Interviewer: The target, a (2Fe-2S)-binding protein from Novosphingobium, presents a helix mixing greasy and charged side chains, beside a patch of strands and loops. How does a nanobody cover the hydrocarbon without stranding polar groups away from water?

The target sequence is: MSSKRLDKISDYRRHGFDLQVRCRCGHVGKIDAMALTMRRLADRKSLDMGLLARDLRCSQCGGRDVTCGPI

The starting nanobody is: QVQLQESGGGLVQPGGSLRLSCAASGRIGSLDSASWFRQAPGKEREFVATARLRRGSTFYADSVQGRFTVSRDNAKNTVYLQMNSLKPEDTAVYYCAIQVREGPFYLETYWGQGTQVTVSS

A model of the two together, with the target as the first chain:
């Protein structure tokens, strides 16, 4: 399928991608990968995409059921 | 919407100090974090420092740890980078980026246009 692994947010930055985030409620947003990386670093948190995604919250519904992909 | 104006760059001798400012204007949401980057001629833009503006936590690149400090003036929506013990390798265009708690997932980013810092040996 794809030869590009996107296991960490640094992988997104290396390939020039930002994040598209979709909430189960249907809300969709684009997040600057550099900005999110810097926030994670300031919080001393992992850059792993699985762990990062669990910390995101939808501003529409407050939910945590989100998926992330490249854009 | 939101505009950023960097200032405070200039020419300084090695060992000297400068304080860069990044002033945000326009319709500003809640400030979340601020970051500083730099780009020297012929090099890729590199990370310098970041801070969570409400929580106060910070992270610095190894090359500036102990010499640079990020701070803010809450009253003026302004973020600072205090640069001490400057070295020639700190010569670069410095950029600020401000993240606000806006948008679908509480993170929108605005970039400044840069300010030149030159440390002559």
């Amino acid at each position: 399928m794809s030869s590009k692994r996107l296991d960490k947010i640094s992988d997104y930055r290396r390939h020039g991608f930002d994040l598209q985030v979709r909430c189960r409620c249907g809300h969709v947003g684009k997040i600057d990968a550099m900005a999110l990386t810097m926030r994670r670093l300031a919080d001393r948190k992992s850059l792993d995409m699985g762990l990062l995604a669990r910390d995101l919250r939808c501003s529409q519904c407050g939910g945590r059921d989100v998926t992330c992909g490249p854009i | 919407q939101v505009q950023l104006q960097e200032s405070g760059g200039g020419l300084v001798q090695p060992g000297g100090s400068l304080r860069l400012s990044c002033a945000a204007s326009g319709r500003i949401g809640s400030l979340d974090s601020a970051s500083w980057f730099r780009q020297a001629p012929g090099k890729e833009r590199e990370f310098v420092a970041t801070a969570r503006l409400r929580r106060g936590s910070t992270f610095y690149a190894d090359s500036v740890q102990g010499r640079f400090t990020v701070s803010r003036d809450n009253a003026k929506n302004t973020v600072y980078l205090q640069m001490n013990s400057l070295k020639p390798e700190d010569t670069a265009v410095y950029y600020c980026a401000i993240q606000v708690r806006e948008g679908p997932f509480y993170l929108e980013t605005y970039w400044g246009q840069g300010t030149q810092v030159t440390v002559s040996s």

Designer: The structures and effects I describe are a model's predictions, plausible but unverified by measurement. Numbering runs sequentially along each chain, without an antibody scheme, and every mutation is in the binder.

Interviewer: Ser35 in CDR1 grazes target Met38, and the backbone of Gly103 in CDR3 hydrogen-bonds to target Ser59. How would Ser35 to Tyr with Gly103 to Val change engagement?

Designer: Predicted engagement weakens greatly, and no reliable pose emerges. Added bulk or lost glycine flexibility could be responsible. The starting design remains the running best.

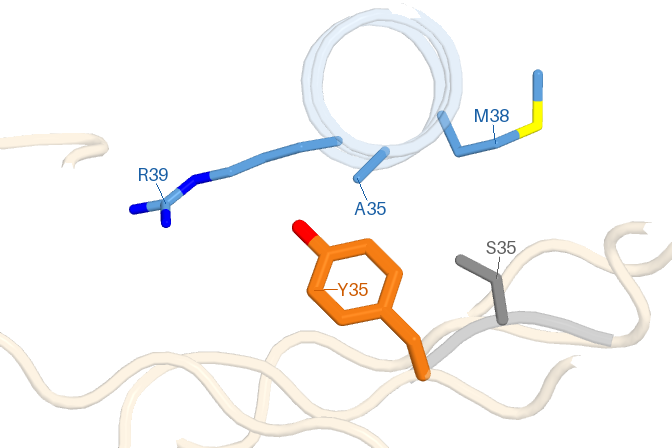
Ser35 to Tyr, with the old side chain gray, the new one orange, and target Ala35, Met38 and Arg39 blue. These views use one predicted model apiece and draw its polar contacts as dashes; the discussion ignores those that don't recur across predictions.

Interviewer: In CDR3, Phe105 rests against target Val21, Gly29, Ile31, Arg57 and Cys58, and Tyr106 against target Ser59. Does Phe105 to Tyr with Tyr106 to Leu bind more poorly, as my colleague thinks?

Designer: Yes, predicted binding is far poorer, with no dependable placement. A hydroxyl may be costly in that largely nonpolar patch, though the two mutations cannot be separated.

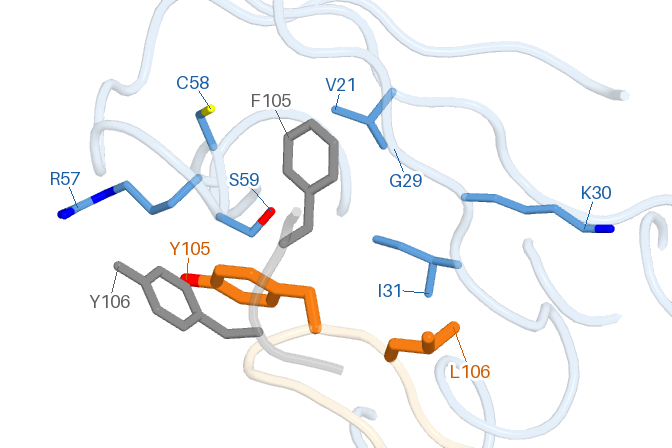
Phe105 to Tyr and Tyr106 to Leu, near target Val21, Cys58 and Ser59.

Interviewer: Leu31 and Ser33 in CDR1 make no lasting contact. What happens to affinity with Leu31 to Ile, Ser33 to Thr, Phe105 to Leu and Tyr106 to Asn?

Designer: Predicted affinity rises, and all four carry forward. Thr33 reaches target Met38, Leu105 settles against target Val21, His27 and Cys58, and binder Asn106 and Leu107 both hydrogen-bond to the backbone of target Lys30. Smaller side chains may let CDR3 lie closer to that strand, but no single mutation can take the credit.

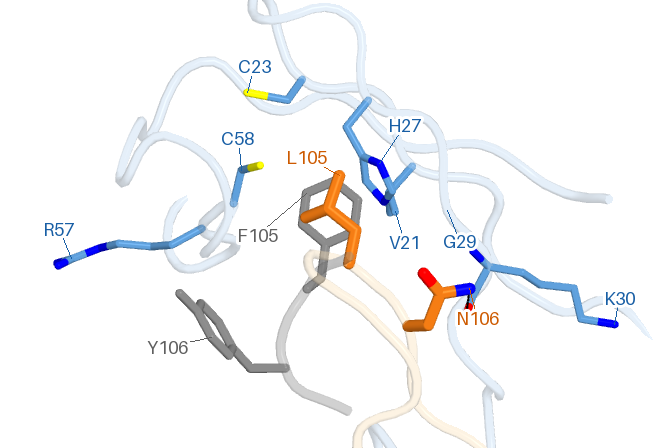
Phe105 to Leu and Tyr106 to Asn, near target Val21, His27, Lys30 and Cys58.

Interviewer: Arg52 in CDR2 lies along target Arg39 and Ala42 and forms a salt bridge with target Asp43. Would Arg52 to Tyr, with the newly bonded Asn106 to Ser, help or hurt?

Designer: Hurt badly, the model predicts, leaving no trustworthy pose. Tyrosine cannot keep the salt bridge, and serine may fall short of the strand.

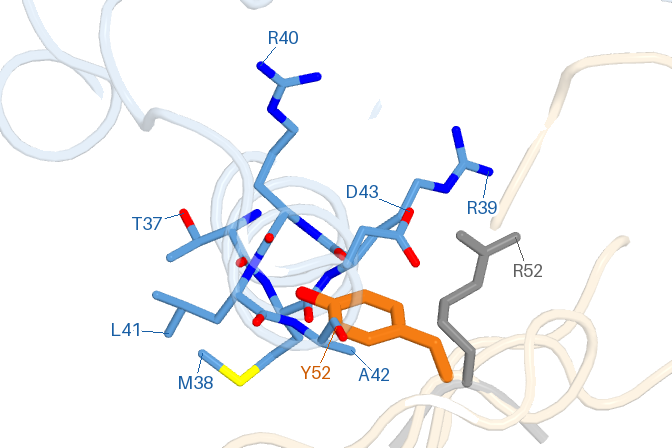
Arg52 to Tyr, overlaid on the earlier pose, near target Arg39, Ala42 and Asp43.

Interviewer: Ala51 in CDR2 just brushes target Ala42, while Leu105 occupies the patch around target Val21. Is Ala51 to Tyr with Leu105 to His an upgrade?

Designer: No, a large predicted downgrade, without a settled pose. Tyrosine may crowd CDR2, and histidine may be too polar for the patch.

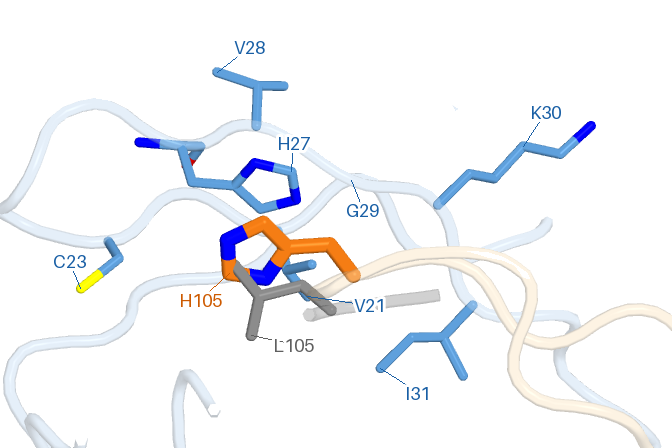
Leu105 to His, overlaid on the earlier pose, near target Val21, Cys23 and His27.

Interviewer: Binder Thr50, Arg52 and Ser57 make polar contacts along the target helix, and Glu108 skims target Asp32. How would Thr50 to Ile, Arg52 to Trp, Ser57 to Ala and Glu108 to Phe change engagement?

Designer: Modelled engagement weakens sharply, and the placement becomes uncertain. Removing CDR2's side-chain bonds to target Met38, Ala42 and Asp43 plausibly costs more than the extra hydrocarbon repays.

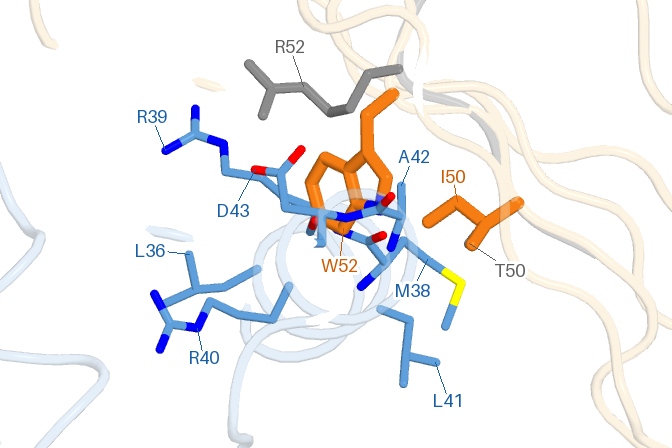
Arg52 to Trp and Thr50 to Ile, overlaid on the earlier pose, near target Met38, Ala42 and Asp43.

Interviewer: Arg101 sits near the like-charged target Arg39, and Pro104 bonds through its backbone to target Ser59. My colleague expects poorer binding from Ser57 to His, Arg101 to Leu, Pro104 to Asp and Leu105 to Gln. Your opinion?

Designer: The prediction agrees: far poorer, with no credible pose. Any relief of repulsion seems outweighed, perhaps by making the CDR3 tip polar.

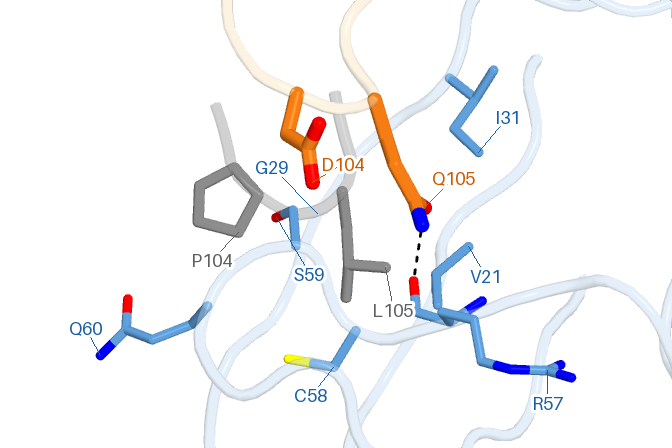
Leu105 to Gln and Pro104 to Asp, near target Val21, Cys58 and Ser59.

Interviewer: Ser57 hydrogen-bonds to target Asp43 and the backbone of target Ala42, which binder Ala51 grazes. What happens to affinity with Ala51 to Glu and Ser57 to Asn?

Designer: Computed affinity falls steeply, and no clear pose remains. Glutamate may be unwelcome near the target's aspartate, or asparagine may not fit serine's bonding geometry.

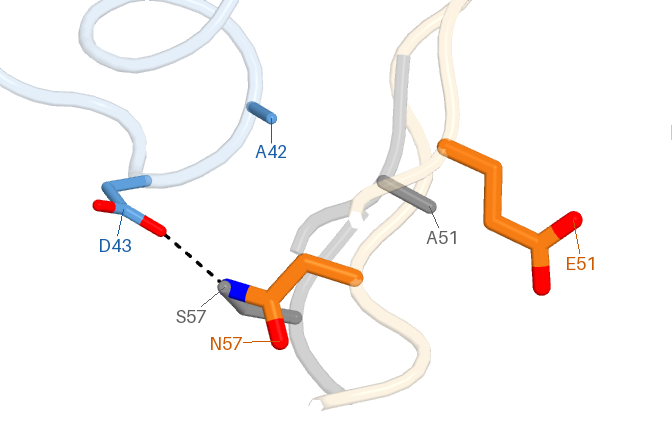
Ser57 to Asn and Ala51 to Glu, near target Ala42 and Asp43.

Interviewer: Thr33 touches target Met38. Leu107 contacts target Ile31 and Ala35, and pairs backbones with target Lys30 and Asp32. Would Thr33 to Tyr with Leu107 to His help or hurt?

Designer: It is predicted to hurt. Tyr33 gains a hydrogen bond to target Asp43, but His107 moves against target Arg39 and loses the backbone pairing. Binder Asp32 also loses its salt bridge to that arginine. The losses apparently exceed the gains.

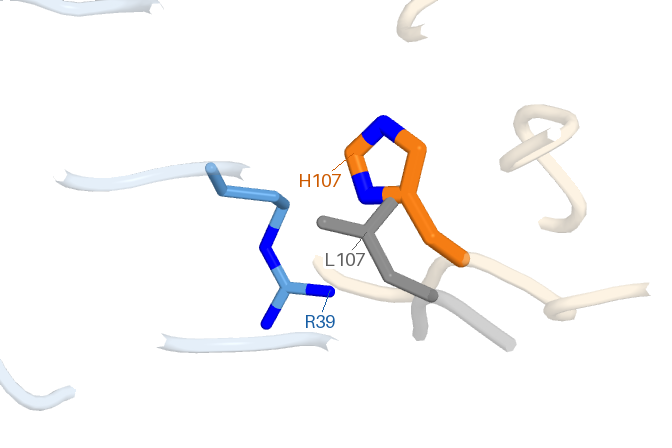
Leu107 to His beside target Arg39, with the old binder overlaid on the new pose.

Interviewer: In CDR3, Gln99 leans on target Ala35 and Met38, and Thr109 hydrogen-bonds to target Asp32. Is Gln99 to Ser with Thr109 to Met an upgrade?

Designer: Yes, a large predicted upgrade, and the new running best. Ser99 still touches target Ala35, while Met109 spreads across target Asp32, Met34 and Ala35. Flexible, nonpolar methionine probably suits this end of the helix, and serine may make room, though neither is tested alone. The gain comes despite losing the hydrogen bonds from binder positions 106 and 109.

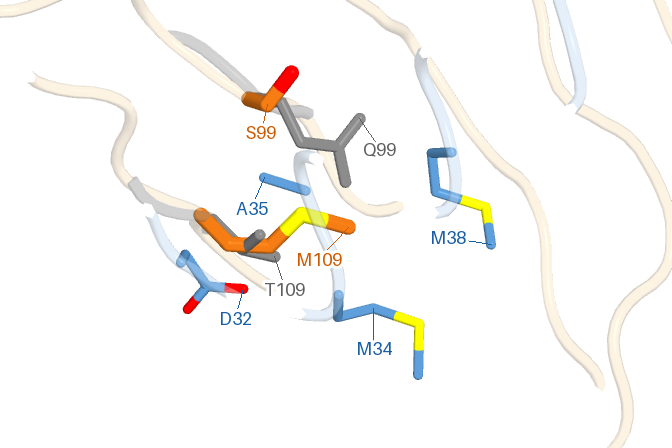
Thr109 to Met and Gln99 to Ser, near target Asp32, Met34, Ala35 and Met38.

Interviewer: Thr58 in CDR2 bonds through its backbone to target Arg44, and Asn106 now only skims target Val28, Gly29 and Lys30. How would Thr58 to Ser with Asn106 to His change engagement?

Designer: It weakens predicted engagement. Ser58 keeps the bond and His106 still grazes target Lys30, so the contacts do not explain the decline.

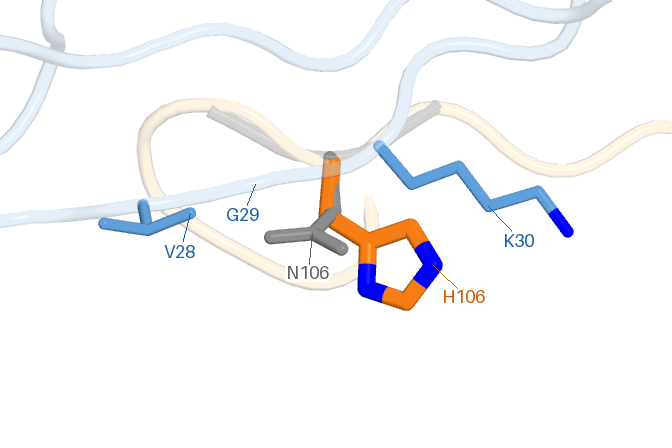
Asn106 to His, near target Val28, Gly29 and Lys30.

Interviewer: Pro104 touches target His27, Ser59 and Gln60. Leu105 now nestles among target Val21, Arg22, Cys23, His27, Val28, Cys58 and Val66. Would Pro104 to Asp with Leu105 to Phe bind less well, as my colleague supposes?

Designer: Yes, far less well in the model, which finds no firm pose. Phenylalanine fits in the starting design, so I suspect the exchange of rigid proline for a charge, without proof.

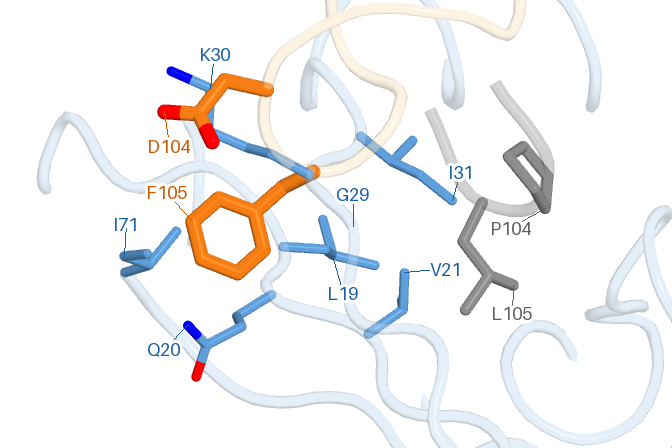
Leu105 to Phe and Pro104 to Asp, overlaid on the earlier pose, near target Val21, Gly29 and Ile31.

Interviewer: Phe59 in CDR2 covers target Leu41 and Arg44. What happens to affinity with Phe59 to Ile and the pocket-filling Leu105 to Gly?

Designer: Predicted affinity falls a long way, and the pose shifts. Ile59 retains only target Arg44, while Gly105 makes a backbone bond to target Ser59 but cannot fill the pocket. Lost nonpolar packing is the likely cost.

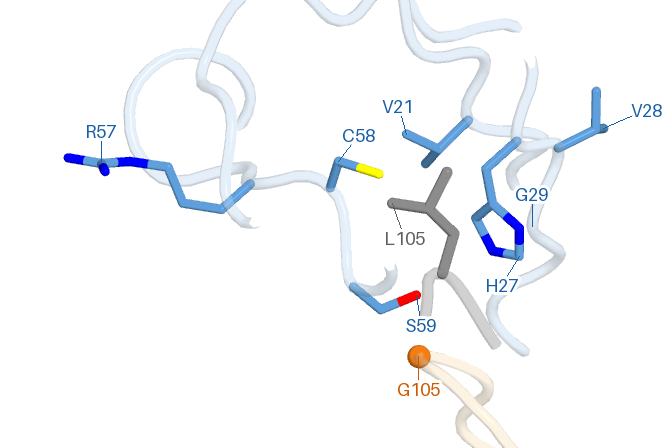
Leu105 to Gly, near target Val21, His27, Cys58 and Ser59.

Interviewer: Arg55 in CDR2 sits near target Lys45 and forms a salt bridge with target Asp43, which binder Ser57 also bonds. Would Arg55 to Leu with Ser57 to Thr help or hurt?

Designer: Neither, really: predicted binding is comparable, and the running best stays. Both bonds to the aspartate disappear, while Thr57 keeps the one to target Ala42. Reduced repulsion from the lysine may compensate.

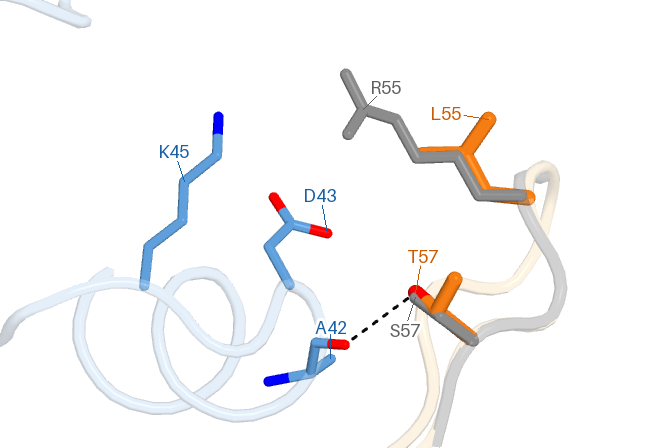
Ser57 to Thr and Arg55 to Leu, near target Ala42, Asp43 and Lys45.

Interviewer: Ile28 in CDR1 has no stable contact, whereas Leu105 fills its pocket. Is Ile28 to Thr with Leu105 to Trp an upgrade?

Designer: No, a major predicted downgrade. Trp105 reaches much of the pocket and hydrogen-bonds to target His27, but binder Pro104 loses its backbone pairing with target Ser59, and binder Thr50 comes off target Met38. The large ring probably disturbs how the binder sits.

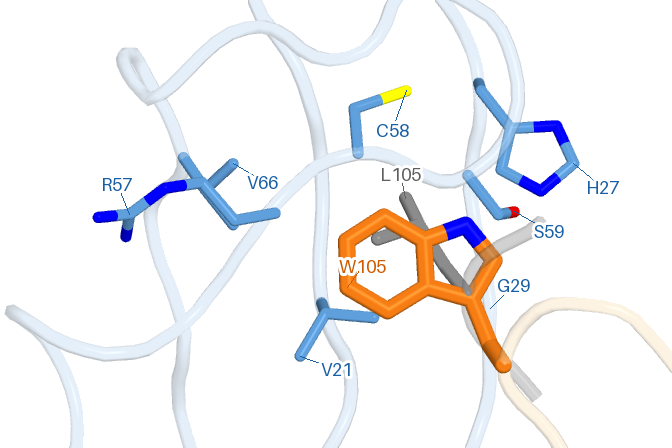
Leu105 to Trp, near target Val21, His27, Cys58 and Ser59.

Interviewer: Binder Gly29 has no steady partner, Arg55 pairs with target Asp43, and Asn106 skims the strand beside Leu105's pocket. How would Gly29 to Asp, Arg55 to Ser, Leu105 to Phe and Asn106 to Phe change engagement?

Designer: Modelled engagement weakens. Phe105 occupies the pocket and Phe106 meets target Gly29, but Ser55 cannot keep the salt bridge, and binder Ser57 loses its hydrogen bonds. Binder Thr50 again leaves target Met38, suggesting that a bulkier tip may loosen CDR2.

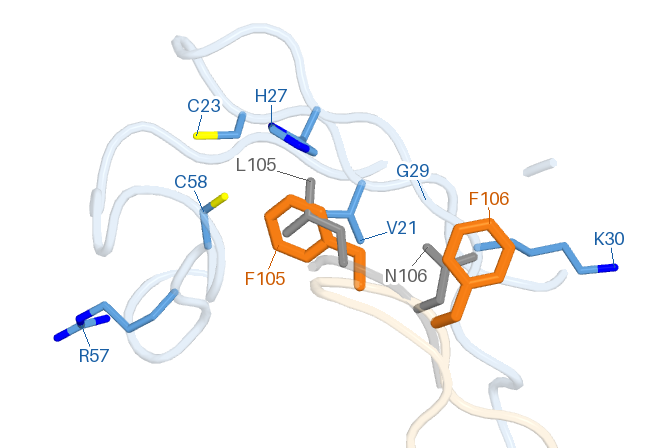
Leu105 to Phe and Asn106 to Phe, near target Val21, His27, Gly29 and Cys58.

Interviewer: Thr33 and Ser35 both now touch target Met38, while Gly103 grazes target Ser59 and Glu108 grazes target Asp32. My colleague thinks Thr33 to Asn, Ser35 to Tyr, Gly103 to Arg and Glu108 to Asp would reduce binding. Do you?

Designer: Yes, predicted binding drops greatly, with no convincing pose. Crowding is plausible, since this variant again enlarges both positions 35 and 103, but neither is isolated.

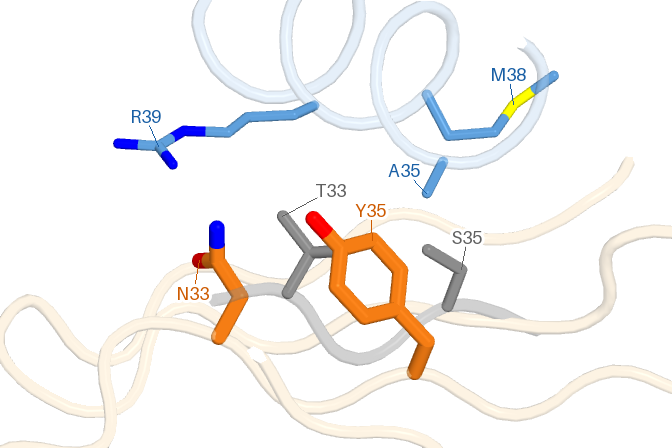
Thr33 to Asn and Ser35 to Tyr, near target Ala35, Met38 and Arg39.

Interviewer: Which design comes out best overall?

Designer: The one carrying Leu31 to Ile, Ser33 to Thr, Gln99 to Ser, Phe105 to Leu, Tyr106 to Asn and Thr109 to Met. It is predicted to bind far better than the start, with a confidently modelled interface.

Its sequence is: QVQLQESGGGLVQPGGSLRLSCAASGRIGSIDTASWFRQAPGKEREFVATARLRRGSTFYADSVQGRFTVSRDNAKNTVYLQMNSLKPEDTAVYYCAISVREGPLNLEMYWGQGTQVTVSS

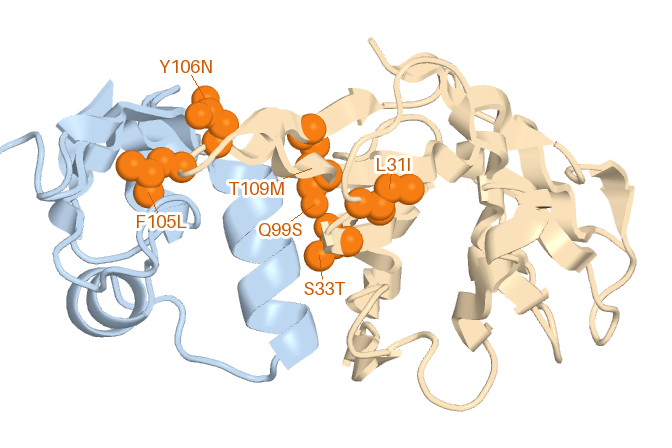
The final complex, with the target pale blue, the binder pale orange, and side chains that differ from the start as orange spheres.

Interviewer: What does this target want from a binder?

Designer: The predictions favor nonpolar side chains sized to fit two surfaces. At the strands and loops, binder Leu105 fills the pocket around target Val21 and Cys58, flanked by binder Pro104 and Leu107, which combine packing with backbone hydrogen bonds. On the helix, binder Met109 and a small Ser99 cover the area around target Ala35. Binder Thr33, Ser35, Thr50 and Phe59, with framework Phe37 and Phe47, cover target Met34, Met38 and Leu41.

At the polar edge, they favor binder Asp32 opposite target Arg39, binder Arg52 opposite target Asp43, and a small hydroxyl side chain at binder position 57. Binder Arg55 appears more negotiable.

They disfavor glycine, polar residues or large rings at binder position 105, aspartate at 104, added bulk at 35, 51 and 103, and aromatics at 52. Those cautions all come from combined mutations, so each is an inference about the individual position.